Designing a minibinder against an HTH marR-type domain-containing protein

The target is an HTH marR-type domain-containing protein from Actinomycetes, or possibly one domain of it.

Target sequence: MPEEISEDLLKDIGGEVLRLGRPTVVAPAGLELDRSAFRLLWILRDEGPSTIGRLVEVLQVEQSTVSRQVKSALEHGLVVFEMQSGSRSKLVRSTDAGEEAFRRDLDRRGEIFRTALETLGADRVRRLAADLNQLNDALEAAHEAAGPS

Starting binder sequence: SKGFDEVRQNLIDLKIILKFLVREAYEKALADDDDDDDDDELKKEFDKEMKSIDRNFKNLLKFVDFLEKFFKKNGLDEYVEKIFNGQ

Every structure and binding outcome here is computed, and none has been measured.

What happens when the starting binder takes the mutations Q9Y, I12E, N59R and I83V? This candidate is predicted to bind more weakly, so the starting design remains the current lead. In the binder's first helix, Y9 rests against target R39 without the hydrogen bonds that Q9 makes, and E12 forms no salt bridge there. In the second helix, R59 pairs with target E140, but binder R55 loses that same partner. In the third, V83 trades target G15 for R19. The lost hydrogen bonds may outweigh what is gained.

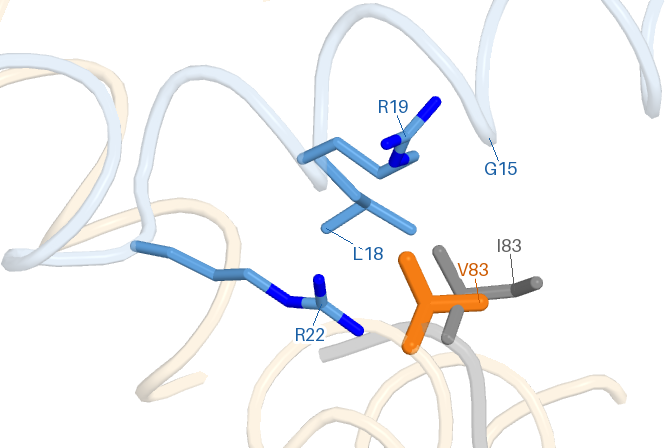
Binder mutation I83V beside target G15, L18, R19 and R22, with the old side chain gray, the new one orange and target residues blue. In every panel, a dashed line is a polar contact in that particular model; only those that persist from model to model count as bonds in the text.

How does V80A alone fare? The calculation favors it, and it becomes the current lead. Alanine in the third helix still touches target L18, while nearby binder F84 gains packing and a backbone hydrogen bond with target R22. A smaller side chain plausibly lets this helix settle differently against the target.

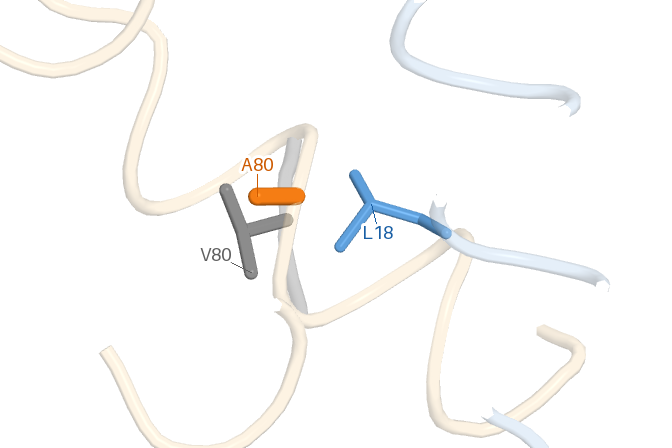
Binder mutation V80A beside target L18.

What do F4M, N10D, F70M and F84Y do together? The result is expected to be a far weaker binder. Binder N10 hydrogen-bonds to the backbone of target L20 and G21, whereas D10 gives up these bonds and forms a salt bridge with target R35. Aspartate lacks asparagine's donor group, which is a likely cost. M70 also loses target E7, and Y84 lacks the backbone bond to target R22, so the blame may be shared.

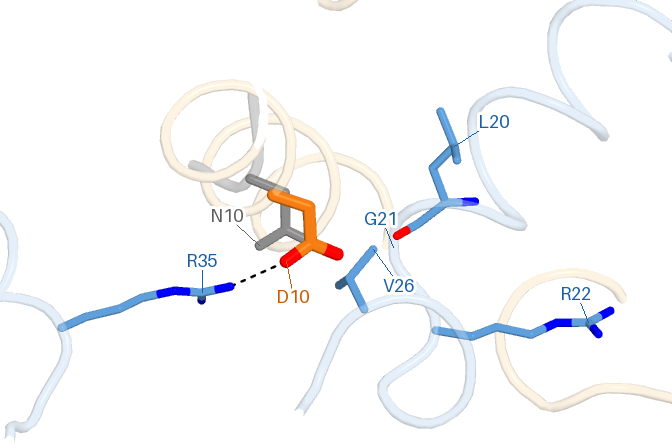
Binder mutation N10D with target L20, G21, R22, V26 and R35.

And if the first helix takes L14M and L18F? This pair is predicted to bind more tightly and joins V80A in the current lead. Binder L14 touches only target F113, but M14 also reaches target L20, V25 and V26. Long, flexible methionine seems to suit this hydrophobic patch. Binder position 18 makes no lasting contact with either side chain.

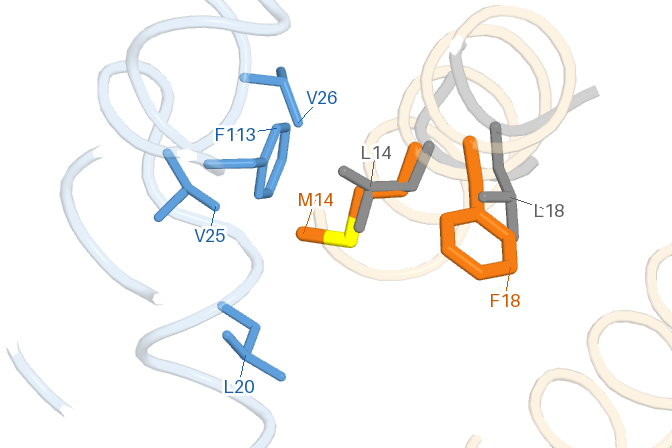
Binder mutations L14M and L18F with target L20, V25, V26 and F113.

What is the effect of Q9E? Predicted binding is about the same, and the current lead keeps glutamine. Binder E9 retains the backbone hydrogen bond with target R39 and replaces the other hydrogen bond with a salt bridge. A similarly shaped polar side chain apparently serves equally well, with or without charge.

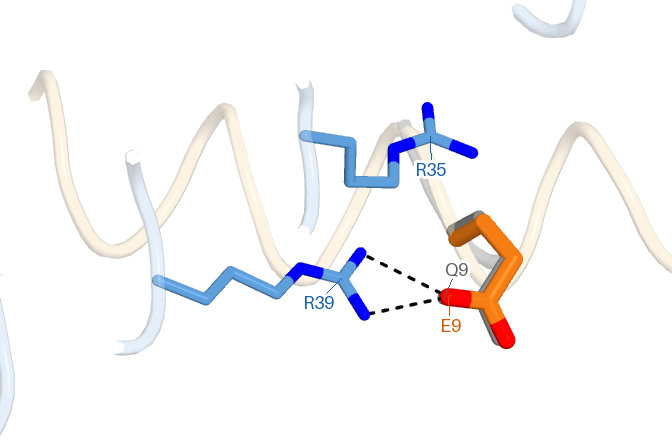
Binder mutation Q9E beside target R35 and R39.

How does a candidate with E24L, F66Y, L67M and A80F compare? It is strongly disfavored by the calculation. Binder L24 cannot keep the glutamate's salt bridge to target R114. In the second helix, Y66 leaves target L10 for L139, and M67 loses target I13 and G14. F80 reaches target K11, G14 and L18, but binder F71 loses its hold on two of these, K11 and L18, suggesting that the new ring displaces existing packing.

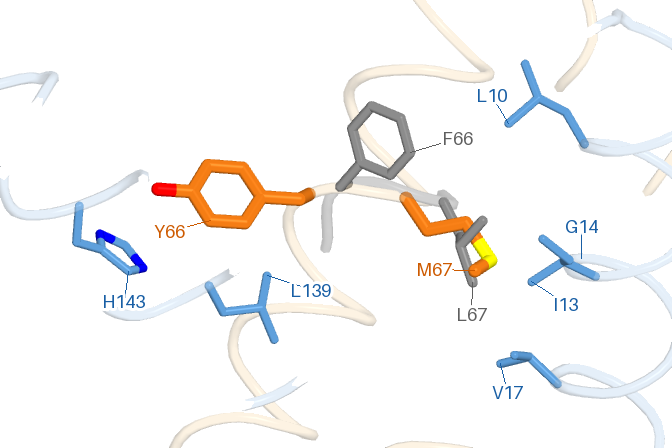
Binder mutations L67M and F66Y with target L10, I13, G14, V17, L139 and H143.

What about D13T, I16V, F20I and F71M? Together they are predicted to bind much more weakly. Binder D13 forms salt bridges with target R35 and R39, and neutral threonine loses both, which is the most evident cost. The shorter V16 exchanges target F38 for F102, I20 adds target R45, and M71 keeps the partners of the ring it replaces.

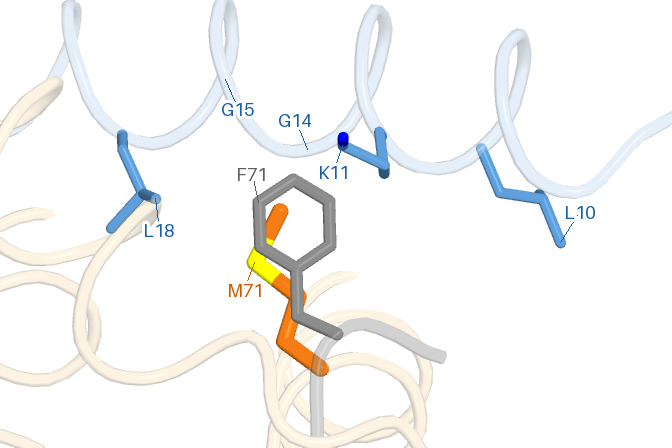
Binder mutation F71M with target L10, K11, G14, G15 and L18.

Where do F4W and G86D leave the design? The calculation sees little difference, and neither is kept. Binder W4 extends from target L18 to G14, and D86, in the binder's tail, makes a backbone hydrogen bond with target R22. These extra contacts bring no evident benefit.

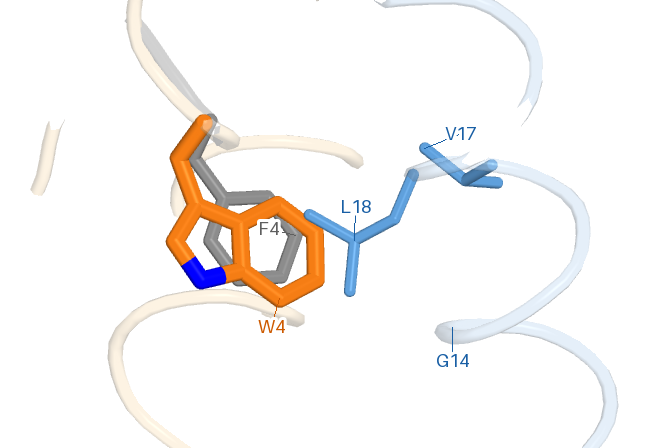
Binder mutation F4W beside target G14, V17 and L18.

How do E6P, I16F, L21V and G86R perform? This candidate is expected to be a weaker binder. Binder P6 loses the salt bridge to target R35, and proline may also strain the first helix. F16 keeps target W42 but swaps F38 for R39. V21 makes no lasting contact, and the backbone bond between R86 and target R22 does not rescue the combination.

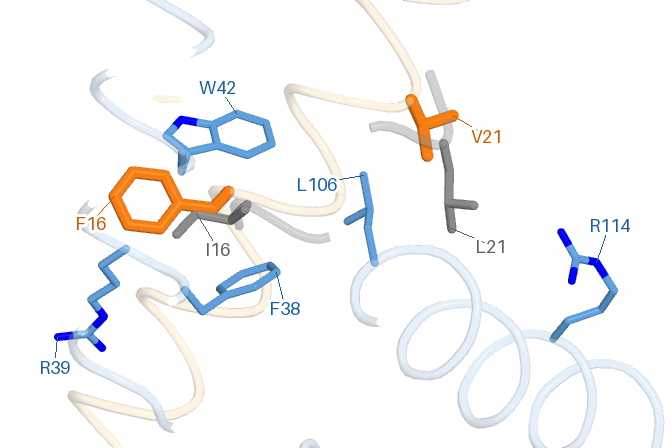
Binder mutations I16F and L21V with target F38, R39, W42, L106 and R114.

What follows from I17A, F66L, L67I and F84G? Predicted binding is far weaker. Binder A17 no longer reaches target R109 and F113, L66 leaves target L10, I67 loses target I13, and G84 only grazes the region around target R22. Hydrophobic packing thins along all three helices, which probably explains the drop, though no single mutation can be blamed.

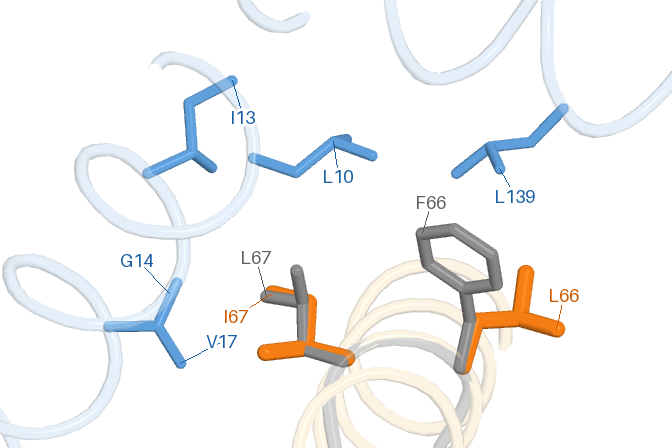
Binder mutations L67I and F66L with target L10, I13, G14, V17 and L139.

What does the calculation make of F4I, I12D, D13Q and N56Q? It disfavors them by a wide margin. Binder D12 gains a salt bridge to target R39, but Q13 loses those to target R35 and R39, and binder Q9 stops hydrogen-bonding to R39. Q56 also loses a hydrogen bond to target N136, while I4 still touches target L18. Moving the negative charge one position along the helix seems a poor substitute for D13.

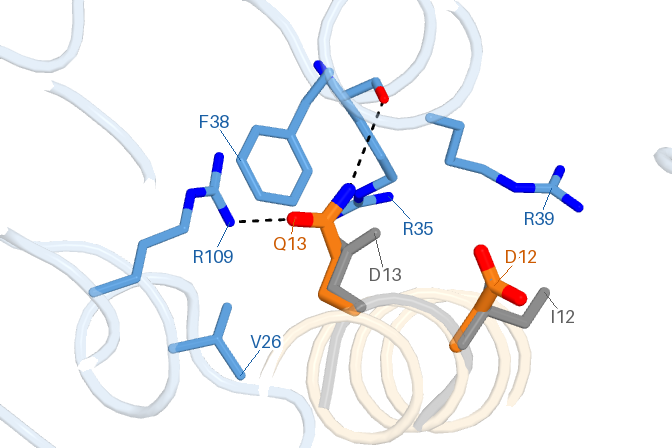
Binder mutations D13Q and I12D with target V26, R35, F38, R39 and R109.

What happens with E6T and F66L? The pair is predicted to bind more weakly. Binder T6 stays against target G21 but has no charge to offer target R35. L66 again fails to reach target L10 as phenylalanine does. Either loss could be responsible.

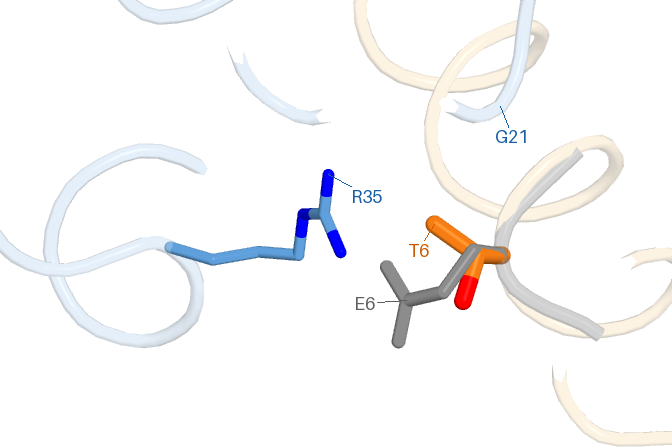
Binder mutation E6T beside target G21 and R35.

How about E6L with L67M? A much weaker binder is expected. Binder L6 also forfeits the salt bridge to target R35, while M67 keeps target G14 but loses I13 and V17. Each replacement of L67 so far has lost target I13, suggesting that leucine's shape matters beyond its hydrophobicity.

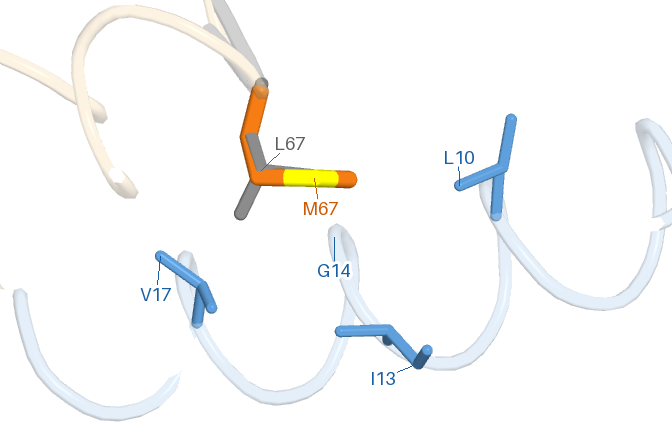
Binder mutation L67M with target L10, I13, G14 and V17.

What comes of G3P, F20M, K48A and F84L? This candidate is predicted to bind more tightly, and all four mutations enter the current lead. Binder F20 touches only target L106, whereas M20 also lies against target W42, R45 and F102. Nearby, binder R23 gains a salt bridge to target D46. P3 and A48 make little or no contact, and L84 keeps target G21 but lets go of R22. Methionine's fit is the likeliest source of the gain, although it is not tested alone. Binder E6 loses its salt bridge to target R35 here too, so that pairing appears dispensable.

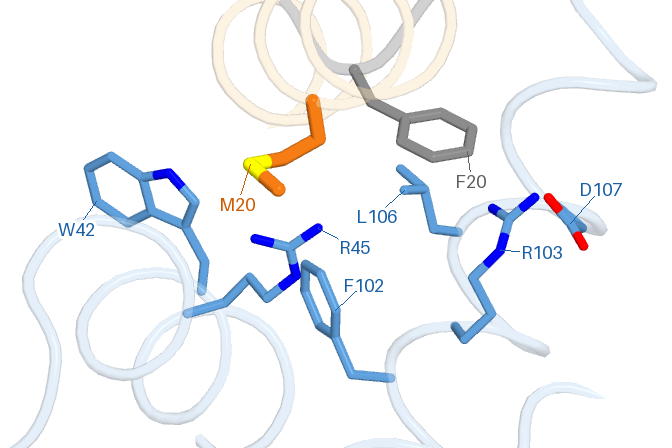
Binder mutation F20M with target W42, R45, F102, R103, L106 and D107.

How does the current lead respond to F4T, Q9E, E24F and N59I? The calculation disfavors the change. Binder T4 scarcely reaches target L18. F24 packs against target L106 and removes a negative charge near target D107, but sacrifices a salt bridge to target R103. I59 replaces hydrogen bonds to target N136 and E140 with plain packing. Since Q9E made little difference alone, the other three are the likelier causes.

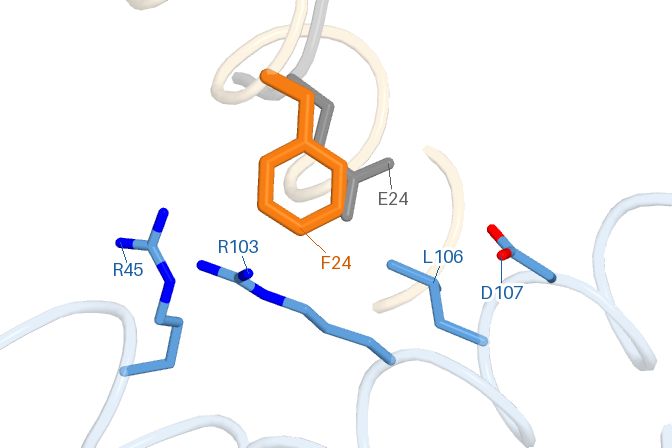
Binder mutation E24F with target R45, R103, L106 and D107.

What do R55M and F71E bring? They are expected to make a weaker binder. Binder M55 loses arginine's salt bridges to target D137 and E140. E71 gives up the ring's packing against target K11, G14 and L18, and forms no salt bridge with the lysine. Both side chains seem mismatched, one uncharged beside acids and the other charged beside a largely nonpolar surface.

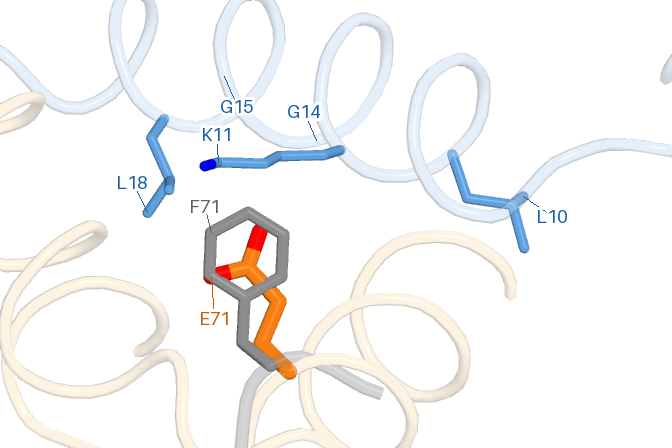
Binder mutation F71E with target L10, K11, G14, G15 and L18.

What happens on reverting position 18 with F18L? Predicted binding hardly changes, and the current lead stands. Binder F18 now touches target F113, and leucine loses that contact at no evident cost. This suggests that L14M supplied most of the earlier gain from the pair.

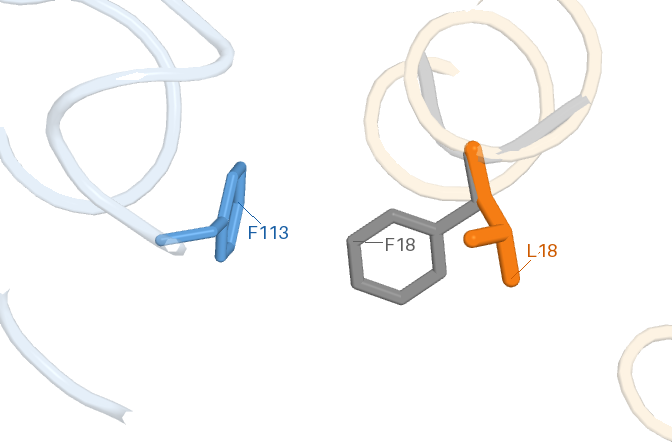
Binder mutation F18L beside target F113.

The best design overall carries G3P, L14M, L18F, F20M, K48A, V80A and F84L. It is predicted to bind far more tightly than the starting design, with a confidently modelled interface.

Final binder sequence: SKPFDEVRQNLIDMKIIFKMLVREAYEKALADDDDDDDDDELKKEFDAEMKSIDRNFKNLLKFVDFLEKFFKKNGLDEYAEKILNGQ

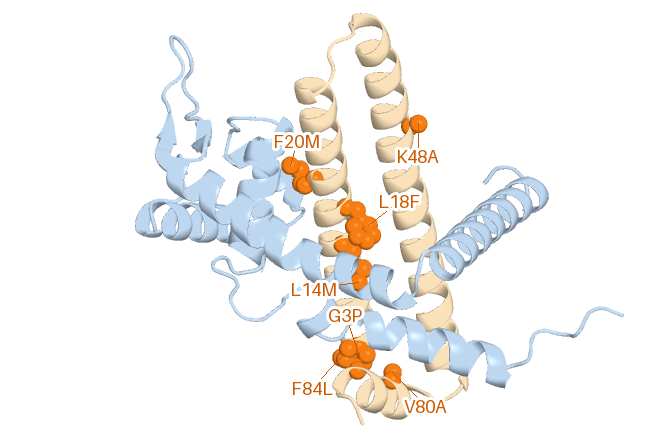
The final complex, with the target pale blue, the binder pale orange and side chains that differ from the start as orange spheres.

For this target, the predictions favor a first helix that combines polar anchors with hydrophobic packing. Binder N10 bonds to the target backbone at L20 to R22, D13 pairs with target R35 and R39, and position 9 accepts glutamine or glutamate. Methionine suits binder position 14, against target L20, V25, V26 and F113, and position 20, against target W42, R45, F102 and L106. Between them, binder I16 and I17 cover target F38 and its neighbors.

On the other helices, the predictions favor binder F66, L67, F70 and F71 along the target helix from E7 to L18, with a small alanine at position 80. They also favor polar partners at the edges: binder E24 for target R103, R55 for target D137 and E140, and N56 and N59 for target N136.

Disfavored candidates tend to neutralize D13, remove the donor at N10, shrink or reshape the packing side chains at 17, 66 and 67, put charge at 71 or bulk at 80, or make the polar edges hydrophobic. Most of these mutations come in groups, so their individual costs remain inferences.